User: The target is a response regulator receiver domain-containing protein from Maribacter.

Target sequence: MDNNIKVCVIDDDEVFQYTIFHTLQAHKTVDRIISFTDGAEAMTFFKENKDNHSILPDIIFLDVNMPVMDGYKFMDEYIDLIPKITKNITIYILSSSVDLVDFEKTKKIKEVTDYIIKPIRDTQLTKILAEL

Starting minibinder: QPFKGFYRFKIYLKDGKEFIFEVPKRAKSFKMELKKDSKGEKVLYAYRDGKPMPIWKSDEVIKVEEI

Computed backbone of the complex, before any changes:
Amino acid sequence: MDNNIKVCVIDDDEVFQYTIFHTLQAHKTVDRIISFTDGAEAMTFFKENKDNHSILPDIIFLDVNMPVMDGYKFMDEYIDLIPKITKNITIYILSSSVDLVDFEKTKKIKEVTDYIIKPIRDTQLTKILAEL
Amino acid sequence: QPFKGFYRFKIYLKDGKEFIFEVPKRAKSFKMELKKDSKGEKVLYAYRDGKPMPIWKSDEVIKVEEI
Repeated sequence: MDNNIKVCVIDDDEVFQYTIFHTLQAHKTVDRIISFTDGAEAMTFFKENKDNHSILPDIIFLDVNMPVMDGYKFMDEYIDLIPKITKNITIYILSSSVDLVDFEKTKKIKEVTDYIIKPIRDTQLTKILAEL
Repeated sequence: QPFKGFYRFKIYLKDGKEFIFEVPKRAKSFKMELKKDSKGEKVLYAYRDGKPMPIWKSDEVIKVEEI
């Protein structure tokens, strides 16, 4: 089991970015955090590094409500990329809403591990990181 | 070169832990620094294109270093 977990956060909400950063940095198993506020930039990173195991994250926290490229459009492109990625990467969808429509959309994406309503609680994060 | 086109920061905590924070170089500038807020509490600030984002309060961070 690898205790040097690399986390990627994709969320245009800069307040949330720094909140989740604070929570993540408190976990001893996390040694790297890659932050994107733009889904298209995140997609470019994955395309450019798809075969670089040491650079790729172990887990992605992906917000669905982003301008330009929302989290669902990101997942559409990411699914096409998965066969080319040499690392198993866990994906969680984040939402600020309990909106039933968002929940049902997330359940239809089999490549997503689960759906979390923001903010992510420390106990949730501890469980998620322990299962990697 | 890995992380070409990223601002990269090493963050040092009181307990001796170090971790790395990376963000893409789409902004003209991105900086992190430790400062005290109006209440005297240490805050790790981030500035994107000179705009401060002082939302992370941490008495655990002792140093931040761009790498």

Model: All structures and binding outcomes here are computer predictions, not measurements.

User: In the first round, what do P to L at position 2 and F to W at position 21 do to the interaction?

Model: Nothing notable is predicted, so the starting design remains the incumbent. Binder P2 has no stable contact, while binder F21 rests against the target's F21, I33 and S35. The variant cannot be placed with confidence, so how the larger tryptophan fits is uncertain.

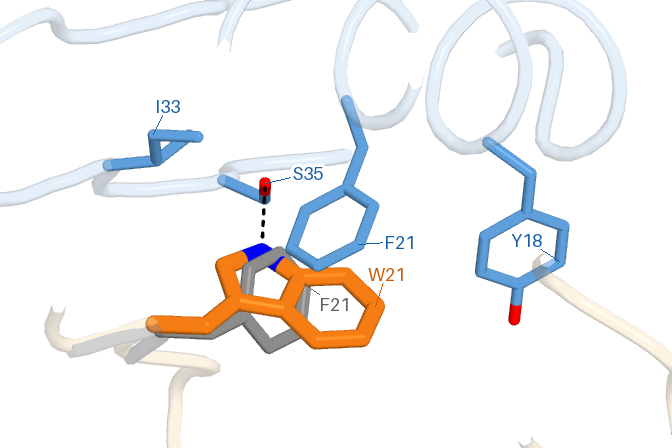
F to W at position 21 near target Y18, F21, I33 and S35, with the old side chain gray, the new one orange and target residues blue. Throughout, dashed lines are the polar contacts of just the one model drawn; a bond that most other predictions lack is treated as absent in the text.

User: Tighter or looser after F to L at position 19 and D to N at position 59?

Model: Tighter, as modelled, and this becomes the incumbent. On the binder's second strand, L19 keeps phenylalanine's contacts with target F21, Q25, D31 and I33, and adds V30. Binder F3 also picks up target T44. Loop position 59 has no lasting contact in either form. Branched leucine may fit this partly hydrophobic patch better, but neither substitution is tested alone.

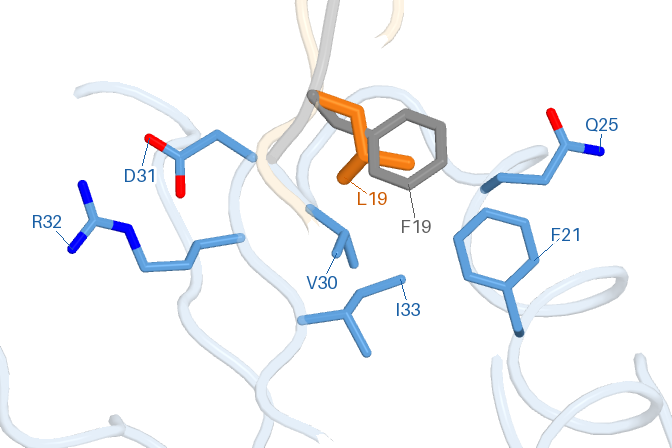
F to L at position 19, with target F21, Q25, V30, D31, R32 and I33.

User: Is the variant with K to R at position 17 and F to Y at position 21 worth pursuing?

Model: Not for predicted binding, which is about level, so the incumbent stays. Binder R17 still lies against target K28, but its hydrogen bonds go to the backbone of Q25 and H27, where lysine's go to K28 and V30. Binder Y21 keeps the ring's packing and adds a hydrogen bond to target S35. Meanwhile binder F3 trades target F36 and T44 for I34 and I55, and binder F6 loses I34. The gains and losses may cancel.

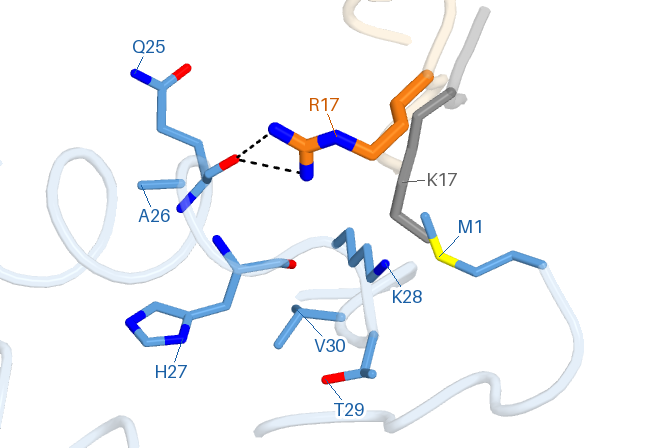
K to R at position 17, with target M1 and Q25 through V30.

User: Does V to L at position 61 outperform the incumbent?

Model: Yes, in the prediction, and it takes over. Neither side chain at this loop position keeps contact with the target. Elsewhere, binder F3 gives up target T44 and gains a backbone hydrogen bond to E48. The effect is presumably indirect, and the contacts do not show how it arises.

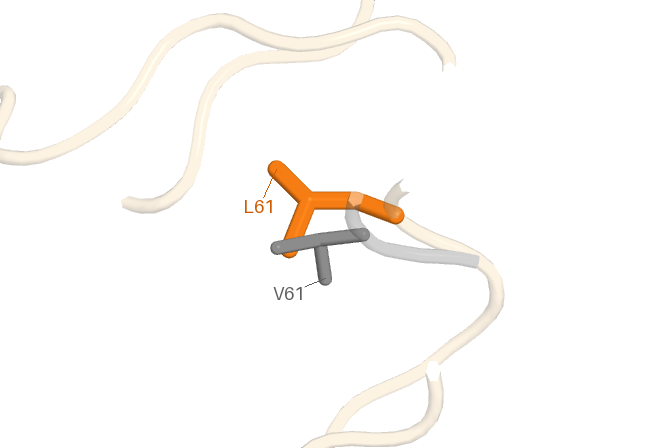
V to L at position 61, with no target residue close enough to draw.

User: What is the expected outcome of F to L at position 3?

Model: Probably diminished binding, so it is dropped. From the binder's N-terminal loop, F3 lies against target F36, E41 and F45 and makes the backbone hydrogen bond to E48. Leucine touches only F45 and I55. A broad aromatic ring seems to cover this phenylalanine-bearing surface better than a smaller aliphatic group.

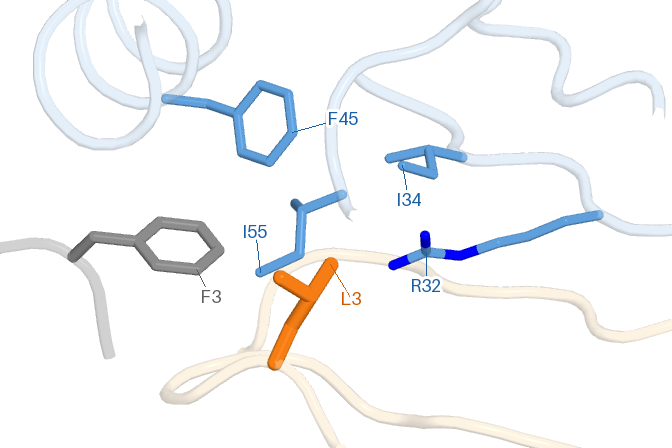
F to L at position 3, with the old binder laid onto the new pose beside target R32, I34, F45 and I55.

User: Would it bind better or worse with F to L at position 3 together with K to R at position 17?

Model: Worse, the model suggests, and the incumbent stands. Binder L3 again loses target F36, E41 and E48. In this incumbent, binder K17 already hydrogen-bonds to the backbone of target Q25, H27 and V30, and arginine keeps only Q25 and H27. Since L3 is unfavorable alone, it is the likelier cause.

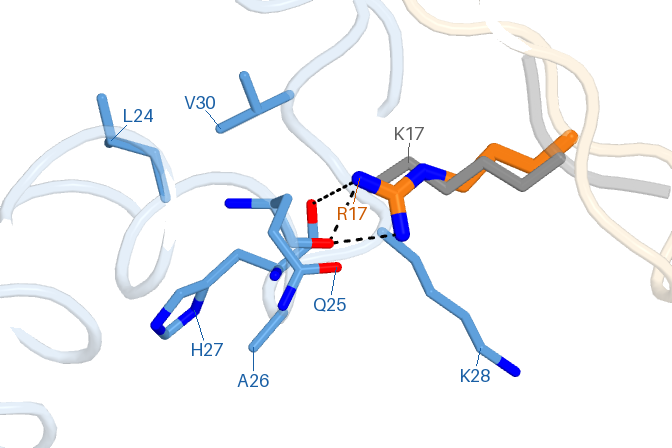
K to R at position 17, with target L24 through K28 and V30.

User: Say what I to Y at position 20 and R to K at position 26 do to the interaction.

Model: They are predicted to tighten it, giving a new incumbent. Like isoleucine, binder Y20 pairs its backbone with target D31 and I33 and leans on R32, where an aromatic ring could suit the arginine's flat, charged tip. In the following loop, binder K26 keeps the salt bridge to target D38 and still touches E41, but loses that salt bridge. Binder F3 shifts from target F36, E41 and E48 to R32, I34 and I55. The gain cannot be assigned to either substitution.

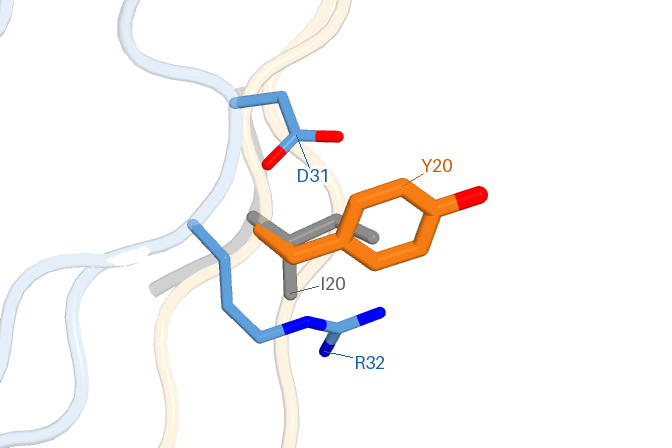
I to Y at position 20, with target D31 and R32.

User: Tighter or looser after P to N at position 2 and F to Q at position 3?

Model: Far looser in the prediction, so both are discarded. Binder P2 now touches target I55, a contact asparagine loses. Binder F3 covers target R32, I34, F45 and I55, whereas glutamine retains only I55. New contacts from binder F6, E22 and W56 do not compensate. Polar amides probably suit this largely hydrophobic patch poorly, though their separate effects are unknown.

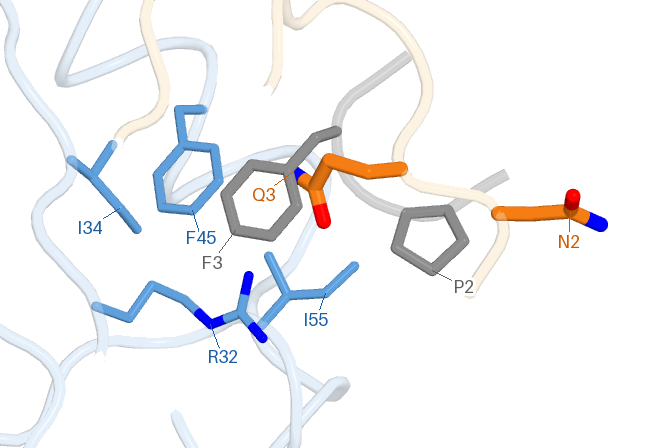
P to N at position 2 and F to Q at position 3, with target R32, I34, F45 and I55.

User: Is the variant with K to E at position 17 and P to T at position 24 worth pursuing?

Model: No, it is predicted to bind far worse, and the incumbent stays. Binder K17 touches target K28 and hydrogen-bonds to the V30 backbone, while binder P24 sits against target F36 and E41. The variant has no reliable pose, so explanations are tentative. Glutamate cannot donate hydrogen bonds to backbone carbonyls, and replacing proline may loosen the end of the strand.

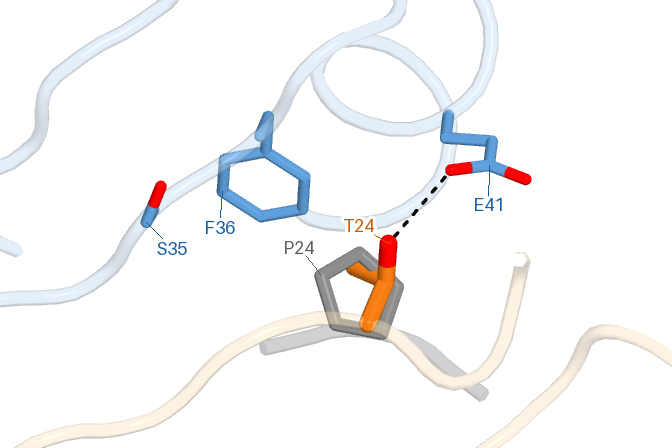
P to T at position 24, with target S35, F36 and E41.

User: Do K to R at position 17 and F to Y at position 21 outperform the present incumbent?

Model: They do, as computed, and both are carried forward. Binder R17 hydrogen-bonds to the backbone of target Q25, H27 and V30, where lysine here reaches only V30. Binder Y21 stays against target F21, I33 and S35, and adds the hydrogen bond to S35. This same pair is neutral in round three. The surrounding design may make the difference, since this time arginine keeps V30 and no contacts are lost elsewhere.

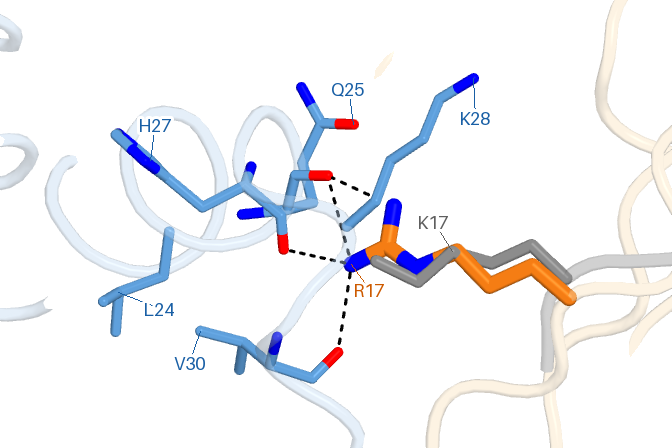
K to R at position 17, with target L24, Q25, H27, K28 and V30.

User: What is the expected outcome of Y to K at position 20 and E to Y at position 22?

Model: Probably unchanged binding, so the incumbent remains. Binder K20 gains a salt bridge to target D31, while binder Y22 loses glutamate's salt bridge to R32 and adds packing on I34. Both keep their backbone hydrogen bonds, to target D31 and I33 and to I33 and S35 respectively. The strand pairing apparently tolerates different side chains, with one charge pair perhaps replacing the other.

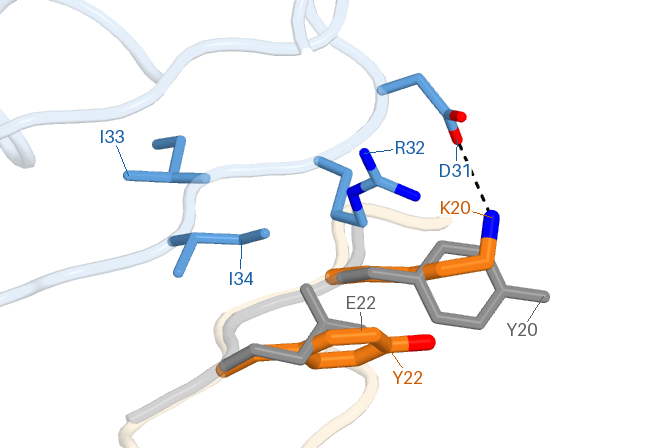
Y to K at position 20 and E to Y at position 22, with target D31, R32, I33 and I34.

User: Better or worse after A to S at position 27?

Model: Neither; predicted binding is similar, and it is not kept. This binder loop residue makes no steady contact as alanine or serine, so the added hydroxyl has no evident partner on the target.

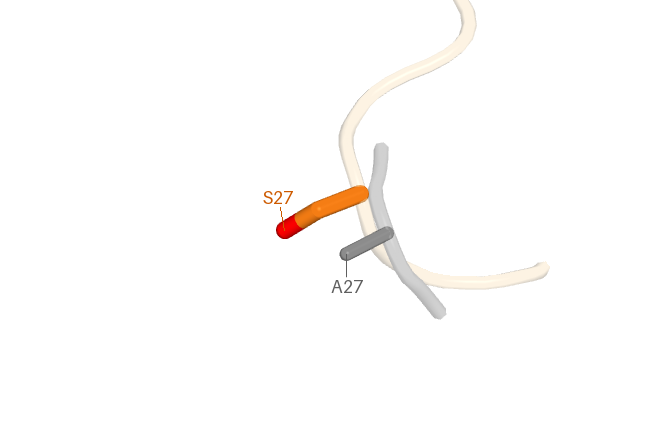
A to S at position 27, with no target residue within drawing range.

User: What do A to S at position 27 and S to E at position 29 do together?

Model: The modelled interaction holds about level, as does the incumbent's place. Neither loop position engages the target before or after. Between them, binder K28 gains a salt bridge to target E14, with no apparent benefit.

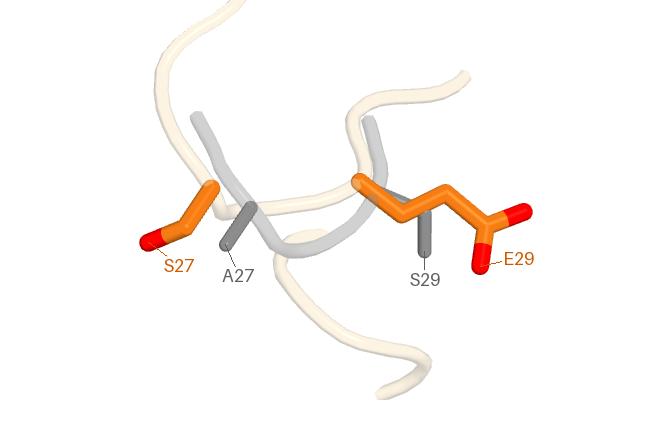
A to S at position 27 and S to E at position 29, with no target residue near enough to show.

User: Tighter or looser with S to E at position 29 alone?

Model: Neither, by the prediction, so it is set aside. Binder E29, like serine, stays clear of the target. The bridge from binder K28 to target E14 reappears, so it does not need S27. Such a charge pair may add little because water competes for both partners.

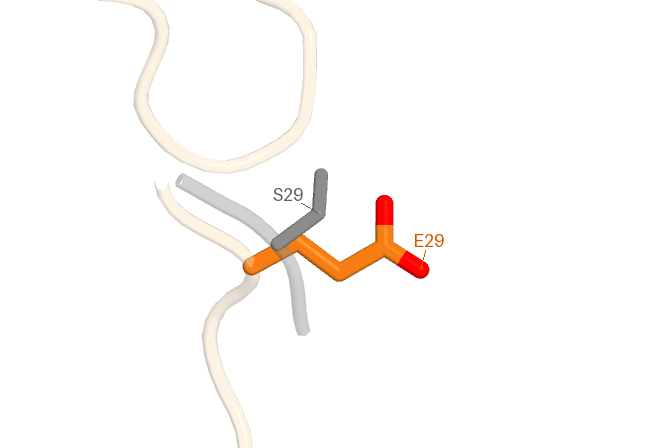
S to E at position 29, with no target residue close enough to draw.

User: Is R to N at position 17 worth pursuing?

Model: No, binding is expected to weaken, and arginine stays. Binder R17's hydrogen bonds to the backbone of target Q25, H27 and V30 disappear, and asparagine only grazes target N3 and K28. It can donate hydrogen bonds, but is probably too short to reach this helix end and loop, and it lacks the positive charge.

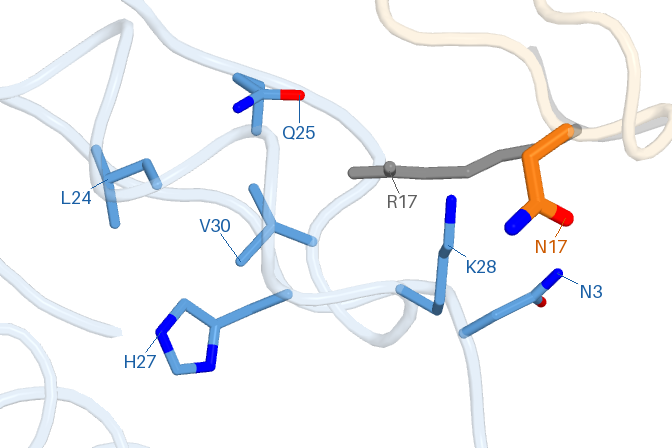
R to N at position 17, with target N3, L24, Q25, H27, K28 and V30.

User: Do K to R at position 10 and E to D at position 60 outperform the incumbent?

Model: No, predicted performance is on par, and neither is kept. Position 10 on the binder's first strand and position 60 in a loop have no persistent target contact either way. Both substitutions also preserve charge, which fits the lack of effect.

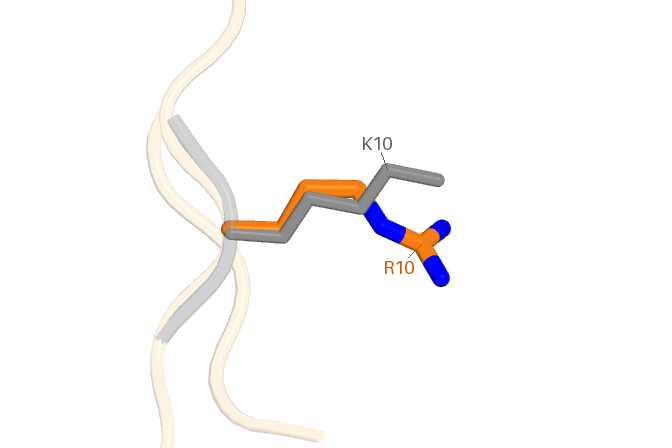
K to R at position 10, with no target residue near enough to show.

User: Which design is best overall, and what does this target want from a binder?

Model: The round ten design is best, with a confidently modelled interface and far better predicted binding than the start. It carries the substitutions to R17, L19, Y20, Y21, K26, N59 and L61.

Final sequence: QPFKGFYRFKIYLKDGRELYYEVPKKAKSFKMELKKDSKGEKVLYAYRDGKPMPIWKSNELIKVEEI

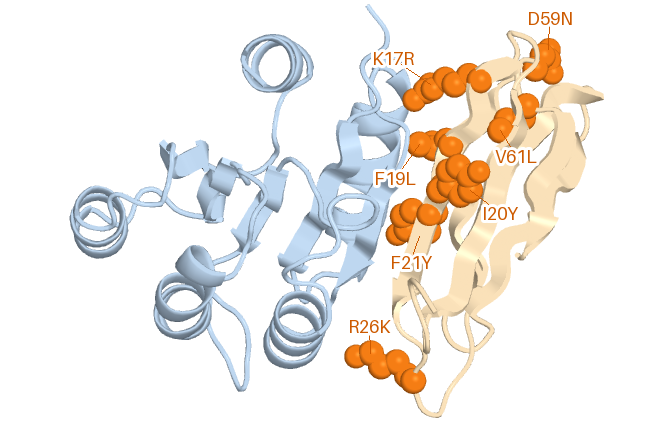
The whole final complex, with the target pale blue, the binder pale orange and side chains that differ from the start as orange spheres.

The predictions favor a binder strand whose positions 20 and 22 pair backbone to backbone with target D31, I33 and S35, with some freedom in their side chains. Alongside, they favor hydrophobic packing on target F21 and I33, supplied by leucine at 19 and an aromatic ring at 21, where tyrosine also hydrogen-bonds to S35. Position 17 appears to need a long, positive hydrogen-bond donor for the target backbone from Q25 to V30. Position 3 does best with phenylalanine against the patch around target F45.

The best model also places binder F6 and P24 on target F36, and binder I55 and W56 on the helix bearing target Y18, F21 and H22. Salt bridges join binder E22, K26 and R48 to target R32, E41 and E14. None of these is tested alone.

The predictions argue against leucine at 3 and asparagine at 17, and strongly against the pairs N2 with Q3 and E17 with T24. Substitutions away from the interface mostly change little, although leucine at 61 is favored without touching the target.